# Mutations in a nanobody against a SWI5 homolog

The binder covers a mostly helical surface of the DNA repair protein SWI5 homolog from Baetidae, where a patch of alanine and valines lies beside acidic and polar side chains. All structures and binding effects here are computed rather than measured, and may be mistaken.

Target sequence: MSDSGRRLEELRSEEARLEAEERALRALVAEQTDERTNAILKKQHIDALHEYNEVKDAAQVVLGVLANHEQLTIKQMHLKYQLPTKGD

Starting nanobody sequence: EVQLVESGGGLVQAGDSLRLSCTASGRTFGILTVAWFRQAPGKEREFVSVINPKYDITDYADSVRGRFSISADSAKNTVYLQMNSLKPEDTAVYYCAVPLPGGYYDTRAPEGYDHWGQGTQVTVSS

This is the structural model for those sequences.
């Protein structure tokens, strides 16, 4: 129980870091005009986006574990842990 | 596009074991969340188990916890559901499913899953 809560907090911290990285890479791709550099940045951006989505998916699984242990709905868990709802 | 194929179902007696397989093709599978659901006649699809192989996170419905075990073999793009101590109440069509990446959804609800297999029948007689 406390292990799942700590695991969720770790995944949420990693999610925030990856969200910031994805945003920064997206901006760099938009500004870069050199074709070689732009291709490298686009790949880095795609990889960061995939990793961000993977962390979000893992966090949702852990949230499901916690909801079951606390006998709360997923909606109630999102409110309790101040997670995004509806549309992100 | 991903295709999911379940296998390993059959007719067994109460107390027996079965191992179901869910194999993906058409896309890398080994880093995605994969869930098992089941549907008995006249009932809604019911959550059974879920795994996130990359972070090694699993969860189970209370009705199967301690009897079923979910695992993954990423090299084979396959997820397994080991079902031990089977009961007549476990009789159902079993489906594997994967969600759309990066969404916010209830991992225990069928509505969160985008791709589904065709299902494999498990029948447990007393």
């Amino acid at each position: 129980m406390s292990d799942s809560g700590r695991r969720l907090e770790e995944l949420r911290s990693e999610e925030a870091r990856l969200e910031a990285e994805e945003r920064a890479l997206r901006a760099l791709v938009a500004e870069q005009t050199d074709e070689r550099t732009n291709a490298i940045l686009k790949k880095q951006h795609i990889d960061a986006l995939h990793e961000y989505n993977e962390v979000k998916d893992a966090a949702q699984v852990v949230l499901g574990v916690l909801a079951n242990h606390e006998q709360l709905t997923i909606k109630q868990m999102h409110l309790k842990y101040q997670l995004p709802t509806k549309g992100d | 596009e991903v295709q999911l194929v379940e296998s390993g179902g059959g007719l067994v007696q109460a107390g027996d074991s079965l191992r179901l397989s869910c194999t993906a093709s058409g896309r890398t599978f080994g880093i995605l969340t994969v869930a098992w659901f089941r549907q008995a006649p006249g009932k809604e699809r019911e959550f059974v188990s879920v795994i996130n192989p990359k972070y090694d996170i699993t969860d189970y419905a209370d009705s199967v916890r301690g009897r079923f075990s979910i695992s993954a073999d990423s090299a084979k793009n396959t997820v397994y559901l080991q079902m031990n101590s089977l009961k007549p109440e476990d009789t159902a069509v079993y489906y594997c499913a994967v969600p759309l990446p990066g969404g916010y959804y209830d991992t225990r609800a069928p509505e969160g899953y985008d791709h589904w297999g065709q299902g494999t029948q498990v029948t447990v007689s007393s």

The 126-residue nanobody lays its CDR2 loop over target A58, V61, V62 and V65, while its CDR3 backbone hydrogen-bonds to target K56, D57 and Q60. Each trial mutates the baseline, meaning the best binder so far.

## Trial 1: Y105→W/T107→E

In CDR3, the Y105 backbone hydrogen-bonds to target Q60, and T107 rests against target Q60 and V61. Introduced into this binder, the pair is a predicted setback for binding. No reliable pose emerges. Extra bulk or a charge beside valine could be responsible.

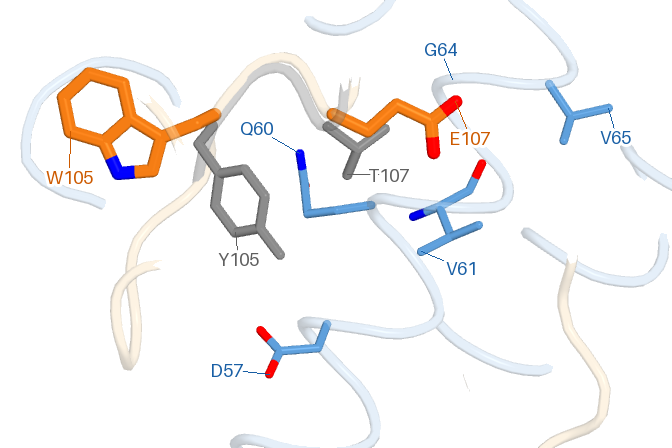
Y105→W/T107→E laid onto the earlier pose near target Q60 and V61, with old side chains gray, new ones orange and target residues blue. Here and below, any dashes link polar atoms that lie close in one sampled model; the description keeps to bonds found in a majority of the models.

## Trial 2: N52→H/T58→L/L100→A/Y104→V

In CDR2, N52 contacts target A58 and T58 grazes target V65. In CDR3, L100 grazes target D57, while Y104 hydrogen-bonds to target E15 and contacts K56, H78 and P84. The predicted effect is strongly favorable, and all four mutations enter the baseline.

H52 hydrogen-bonds to the target's E54 backbone and lies against D57 and A58. The other new residues make only glancing contact, although binder P101 now reaches target N53 and binder Y105 reaches target K86. Histidine plausibly contributes, but is not isolated here.

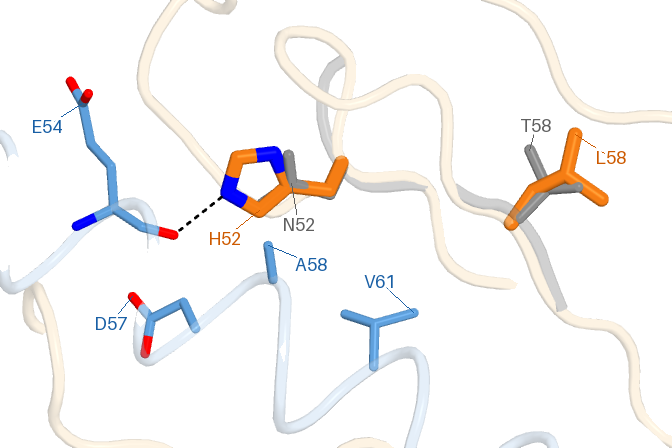
N52→H/T58→L with target E54, D57, A58 and V61.

## Trial 3: I57→L/G102→S/Y105→F/T107→I

CDR2's I57 sits among target R7, A58, V61 and V62. In CDR3, G102 makes backbone hydrogen bonds to target K56 and D57, Y105 spans target Q60, I74, H78, T85 and K86, and T107 meets target Q60 and V61. What these mutations produce is much weaker predicted binding.

L57 and I107 keep their predecessors' contacts, but S102 and F105 lose the backbone hydrogen bonds, suggesting that CDR3 seats less well.

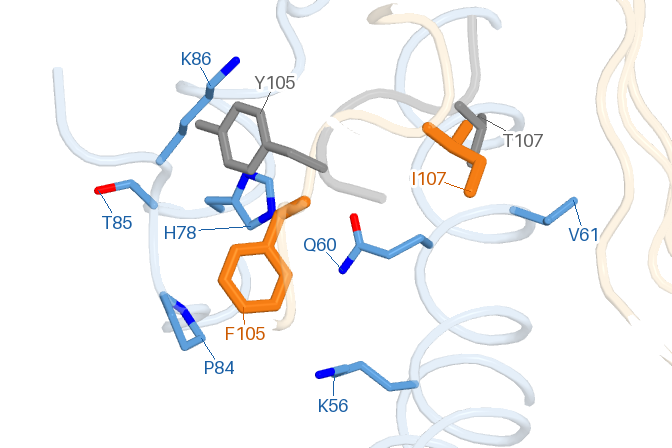
Y105→F/T107→I with target Q60, V61, H78, P84 and T85.

## Trial 4: I57→Y/V104→H

I57 occupies the target's hydrophobic patch, and V104 brushes target D57 and Q60. Swapped into the baseline, the pair severely impairs predicted binding. The variant cannot be placed with confidence. Tyrosine may be too large for the patch, though histidine could also contribute.

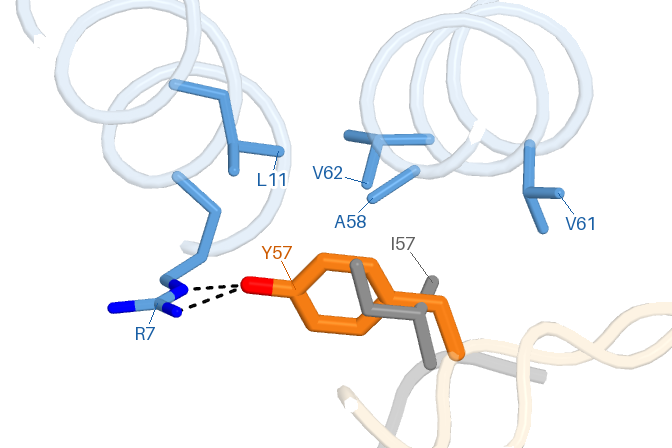
I57→Y with target R7, L11, A58, V61 and V62.

## Trial 5: G103→A

G103 in CDR3 lightly touches target D57. In this binder, alanine is a setback for modelled binding. The light contact persists, but hydrogen bonds from binder Y105 to target Q60 and from binder R108 to target N68 disappear. The added methyl group may alter the loop's preferred shape in this baseline.

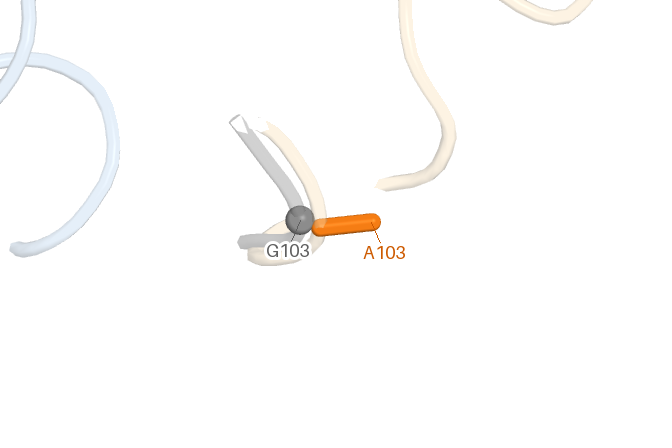
G103→A, with no target residue close enough to be drawn.

## Trial 6: H52→N

H52 bonds to the target's E54 backbone and contacts D57 and A58. The computed effect of restoring asparagine is strongly unfavorable.

N52 retains only target A58, and binder D62 and R108 lose their hydrogen bonds to target N68. This single reversion shows that histidine matters, probably because its ring offers both hydrogen-bonding reach and a flat packing surface.

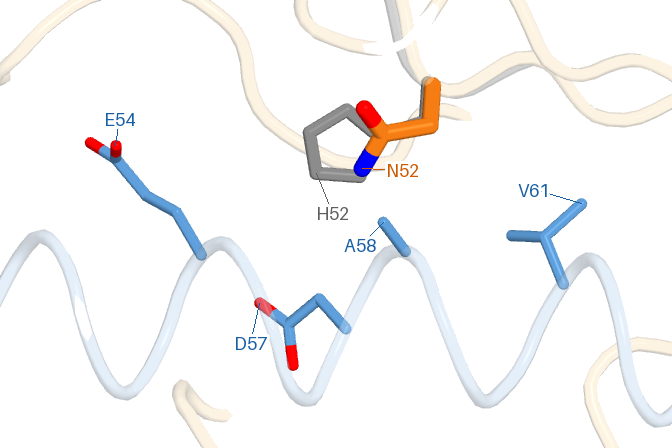
H52→N with target E54, D57, A58 and V61.

## Trial 7: I57→M

I57 contacts target R7, A58, V61 and V62. What methionine produces is essentially unaltered predicted binding, so isoleucine stays. M57 loses target A58 but keeps the others, suggesting that a flexible hydrophobic chain can adapt to the patch.

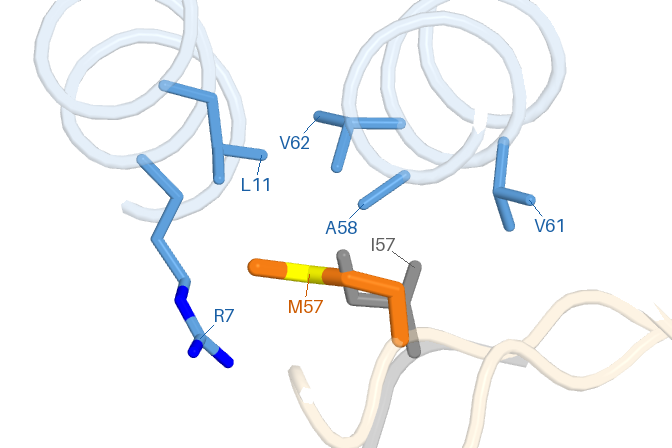
I57→M with target R7, A58, V61 and V62.

## Trial 8: T33→R/H52→N/V104→Y/T107→I

T33 in CDR1 skims target D57 and V61, while H52 engages target E54, D57 and A58. V104 brushes target D57 and Q60, and T107 meets target Q60 and V61. Placed in the baseline, the set sharply impairs predicted binding.

There is no dependable pose to interpret. Losing histidine is a likely cause given trial 6, and the other effects cannot be separated.

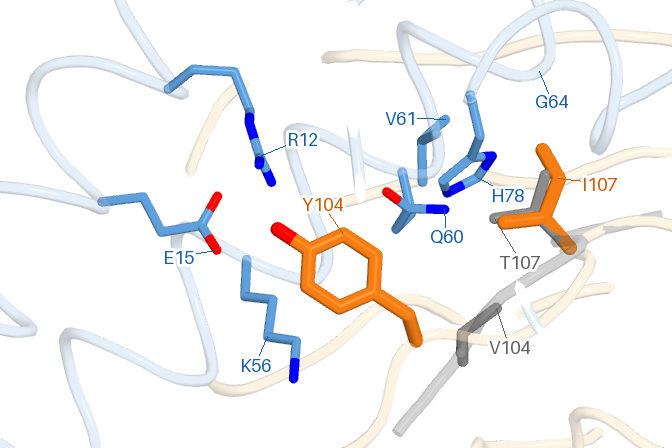
V104→Y/T107→I laid onto the earlier pose near target E15, K56, Q60, V61 and H78.

## Trial 9: I57→V

I57 again starts against target R7, A58, V61 and V62. Introduced here, valine is an improvement for predicted binding and joins the baseline.

V57 touches the same residues, so the contacts do not explain the gain. A compact branched side chain may fit with less strain, although the tolerance of methionine argues against a simple size rule.

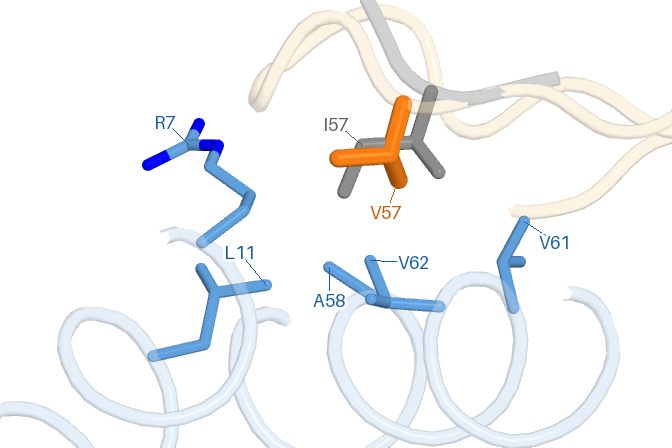
I57→V with target R7, A58, V61 and V62.

## Trial 10: H52→F/Y55→R/L58→V/D106→E

H52 bonds to the target's E54 backbone. Nearby in CDR2, Y55 hydrogen-bonds to target R7 and E51 and covers L11, E54, V55 and A58. L58 skims target V61 and V65, and CDR3's D106 contacts target I74. The modelled effect is strongly unfavorable.

The pose shifts. R55 forms salt bridges with target E51 and E54, but binder K54 loses its own to E54, and E106 has no stable contact. F52 still packs, but its ring cannot supply histidine's hydrogen bond, which may help hold CDR2 in register.

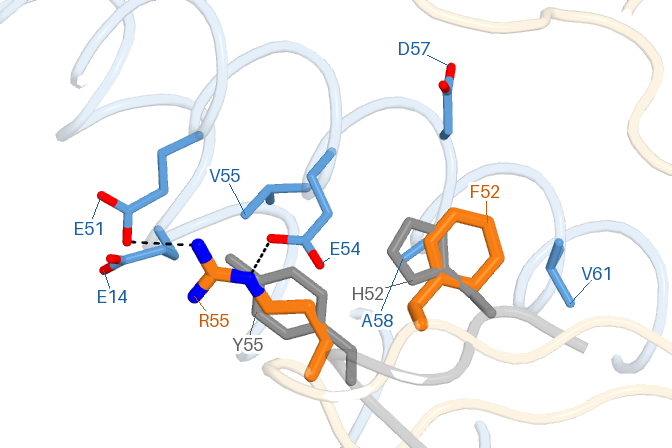
H52→F/Y55→R with target E51, E54, V55, D57 and A58.

## Trial 11: G103→A

G103 still only grazes target D57, now in a baseline carrying V57. What alanine produces this time is about the same predicted binding, and glycine is kept.

A103 brushes target D57 and K86. Binder Y105 again loses its backbone bond to target Q60 but gains one to H78, while binder V104 settles against Q60. These gains may offset the loss.

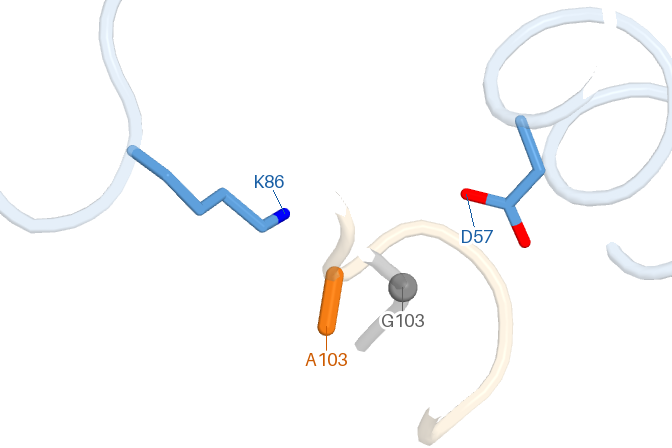
G103→A with target D57 and K86.

## Trial 12: V57→I/T107→L

V57 sits in the hydrophobic patch, and T107 lies against target Q60 and V61. Swapped into the baseline, the pair greatly impairs computed binding.

Both positions keep their partners, but binder H52 and Y55 stop packing against target E54, and framework D62 loses its bond to target N68. The reversion undoes an earlier gain, and the larger leucine may add to the cost by nudging the binder.

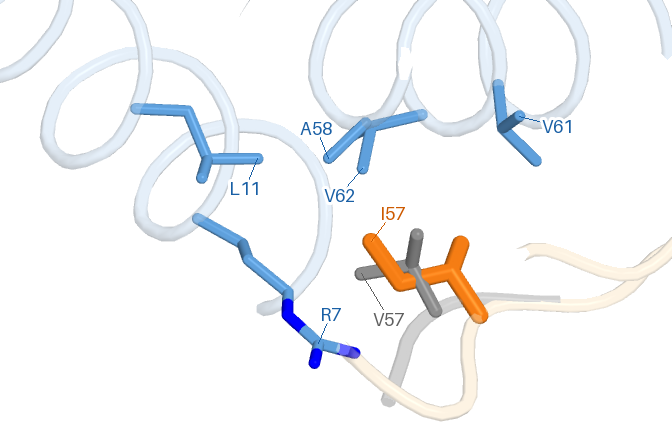
V57→I with target R7, A58, V61 and V62.

## Trial 13: L58→F

L58 has only marginal contact with target V61 and V65. In this binder, phenylalanine is a neutral change for predicted binding and is not adopted. Its contacts are equally marginal, suggesting that this position lies at the rim of the interface.

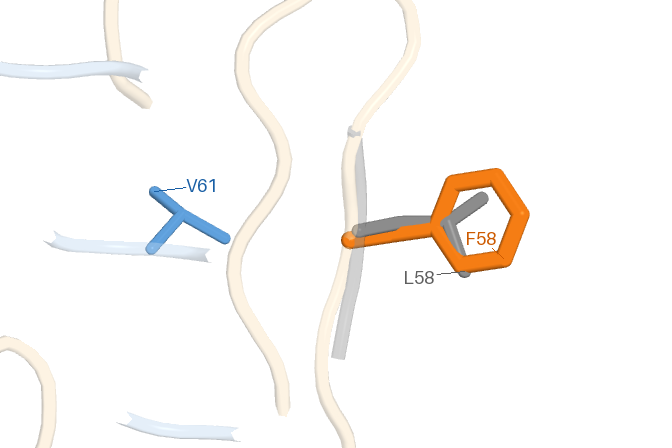
L58→F with target V61.

## Trial 14: L32→K/V50→Y

L32 in CDR1 contacts target E54, and V50 in CDR2 contacts target V61. The expected effect on binding is strongly unfavorable.

Both contacts survive, but the binder moves. It gains hydrogen bonds to target E54 and E14, while binder H52 loses its bond to the E54 backbone and binder K54 loses its salt bridge. Tyrosine's bulk may displace CDR2, although lysine's role is unresolved.

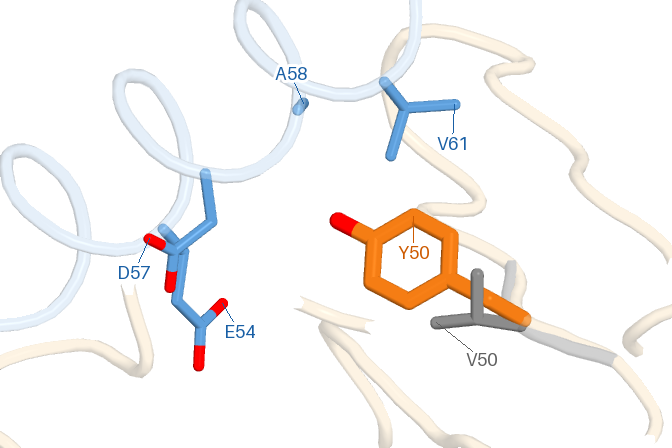
V50→Y near target E54, D57, A58 and V61, with the old binder laid onto the new pose.

## Trial 15: L32→F/H52→E/D59→L/Y105→N

L32 and H52 both engage target E54, and CDR2's D59 rests on target V65. Y105 bonds to target Q60 and covers I74, H78, T85 and K86. What this set produces is far weaker predicted binding.

L59 adds target G64, but F32 has no lasting contact and N105 only skims the surface that tyrosine covers. E52 places a negative charge beside target E54. Repulsion and lost aromatic packing probably both contribute.

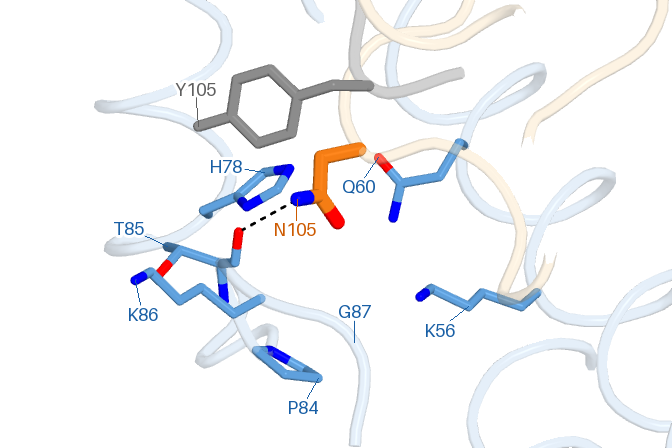
Y105→N with target K56, Q60, H78, T85 and K86.

## Trial 16: T33→M/E111→D

T33 just reaches target D57, while E111 in CDR3 has no consistent target contact. Placed in the baseline, the pair boosts predicted binding and is carried forward.

M33 lies against target D57 and V61, whereas D111 only grazes target K86. New hydrogen bonds join binder H52 to target E54 and binder G103 to target D57, although E54 loses its packing with binder L32 and its salt bridge with binder K54. Methionine may fill space that threonine leaves open, but neither mutation is tested alone.

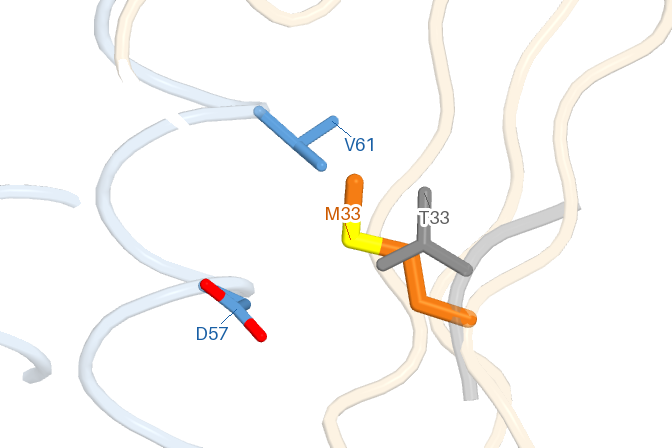
T33→M with target D57 and V61.

## Trial 17: H52→N

H52 now bonds to both the backbone and side chain of target E54, and contacts target D57 and A58. Introduced into this binder, asparagine is a predicted setback.

N52 touches only target A58, and CDR3 loses packing against target N53 and a bond to D57. Binder K54 regains its salt bridge to target E54, perhaps making the penalty milder than in trial 6.

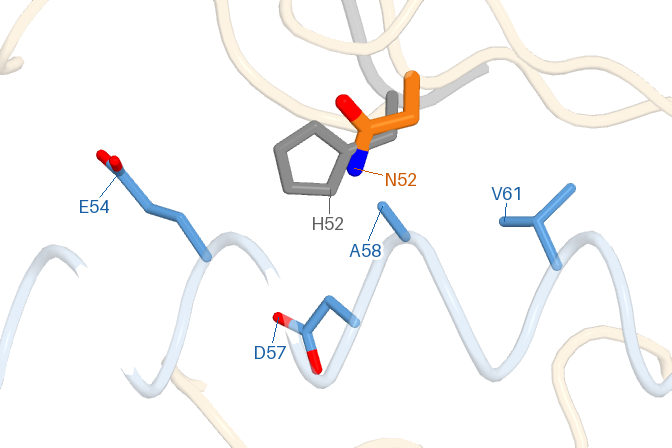
H52→N with target E54, D57, A58 and V61.

## Trial 18: I31→L/G102→S/Y105→H/T107→E

I31 in CDR1 brushes target E54, and G102 bonds to target K56 and D57. Y105 spans target Q60, I74, H78, T85 and K86, while T107 meets target Q60 and V61. The predicted effect is strongly unfavorable.

L31 loses contact, S102 lacks glycine's backbone bonds, and H105 keeps only its bond to target Q60. New hydrogen bonds, including one from binder E107 to Q60, apparently cannot compensate.

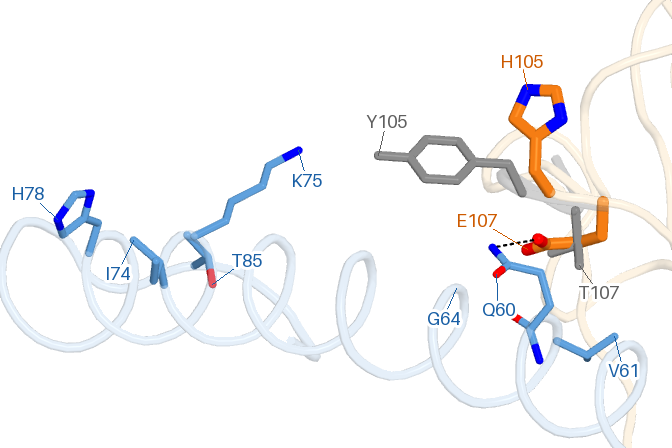
Y105→H/T107→E with target Q60, V61, I74, H78 and T85.

## The final design

The best design comes from trial 16 and is predicted to bind far better than the start, with a confidently modelled interface. It carries T33→M/N52→H/I57→V/T58→L/L100→A/Y104→V/E111→D.

Final sequence: EVQLVESGGGLVQAGDSLRLSCTASGRTFGILMVAWFRQAPGKEREFVSVIHPKYDVLDYADSVRGRFSISADSAKNTVYLQMNSLKPEDTAVYYCAVPAPGGVYDTRAPDGYDHWGQGTQVTVSS

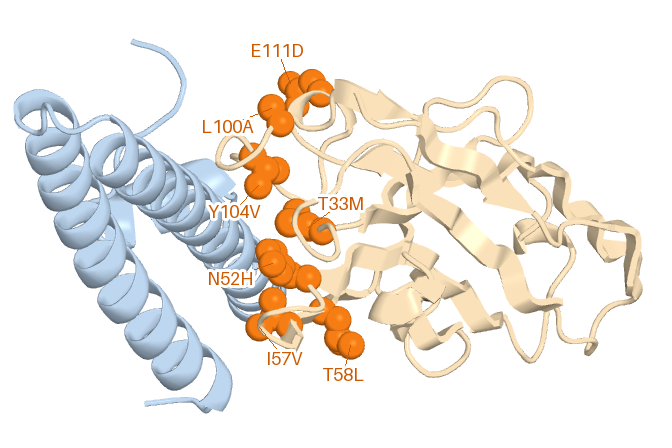
The final complex, with the target pale blue, the binder pale orange and side chains that differ from the start as orange spheres.

## What this target wants from a binder

The predictions most clearly favor histidine at binder position 52, hydrogen-bonding to target E54, and valine at 57, against the hydrophobic patch. They also favor methionine at 33, over target D57 and V61, when paired with aspartate at 111. Position 58 accepts leucine or phenylalanine.

The favored designs retain compact V50 and T107 beside target V61, and Y55 across target L11 and V55. In CDR3 they keep G102 for backbone hydrogen bonds and Y105 for broad contact near the target's C-terminus. Alanine at 103 is at best neutral.

The predictions disfavor asparagine at 52. On the less direct evidence of combined mutations, they also argue against an acid or phenylalanine there, bulky rings at 50 or 57, larger side chains at 107, and replacing binder G102 or Y105.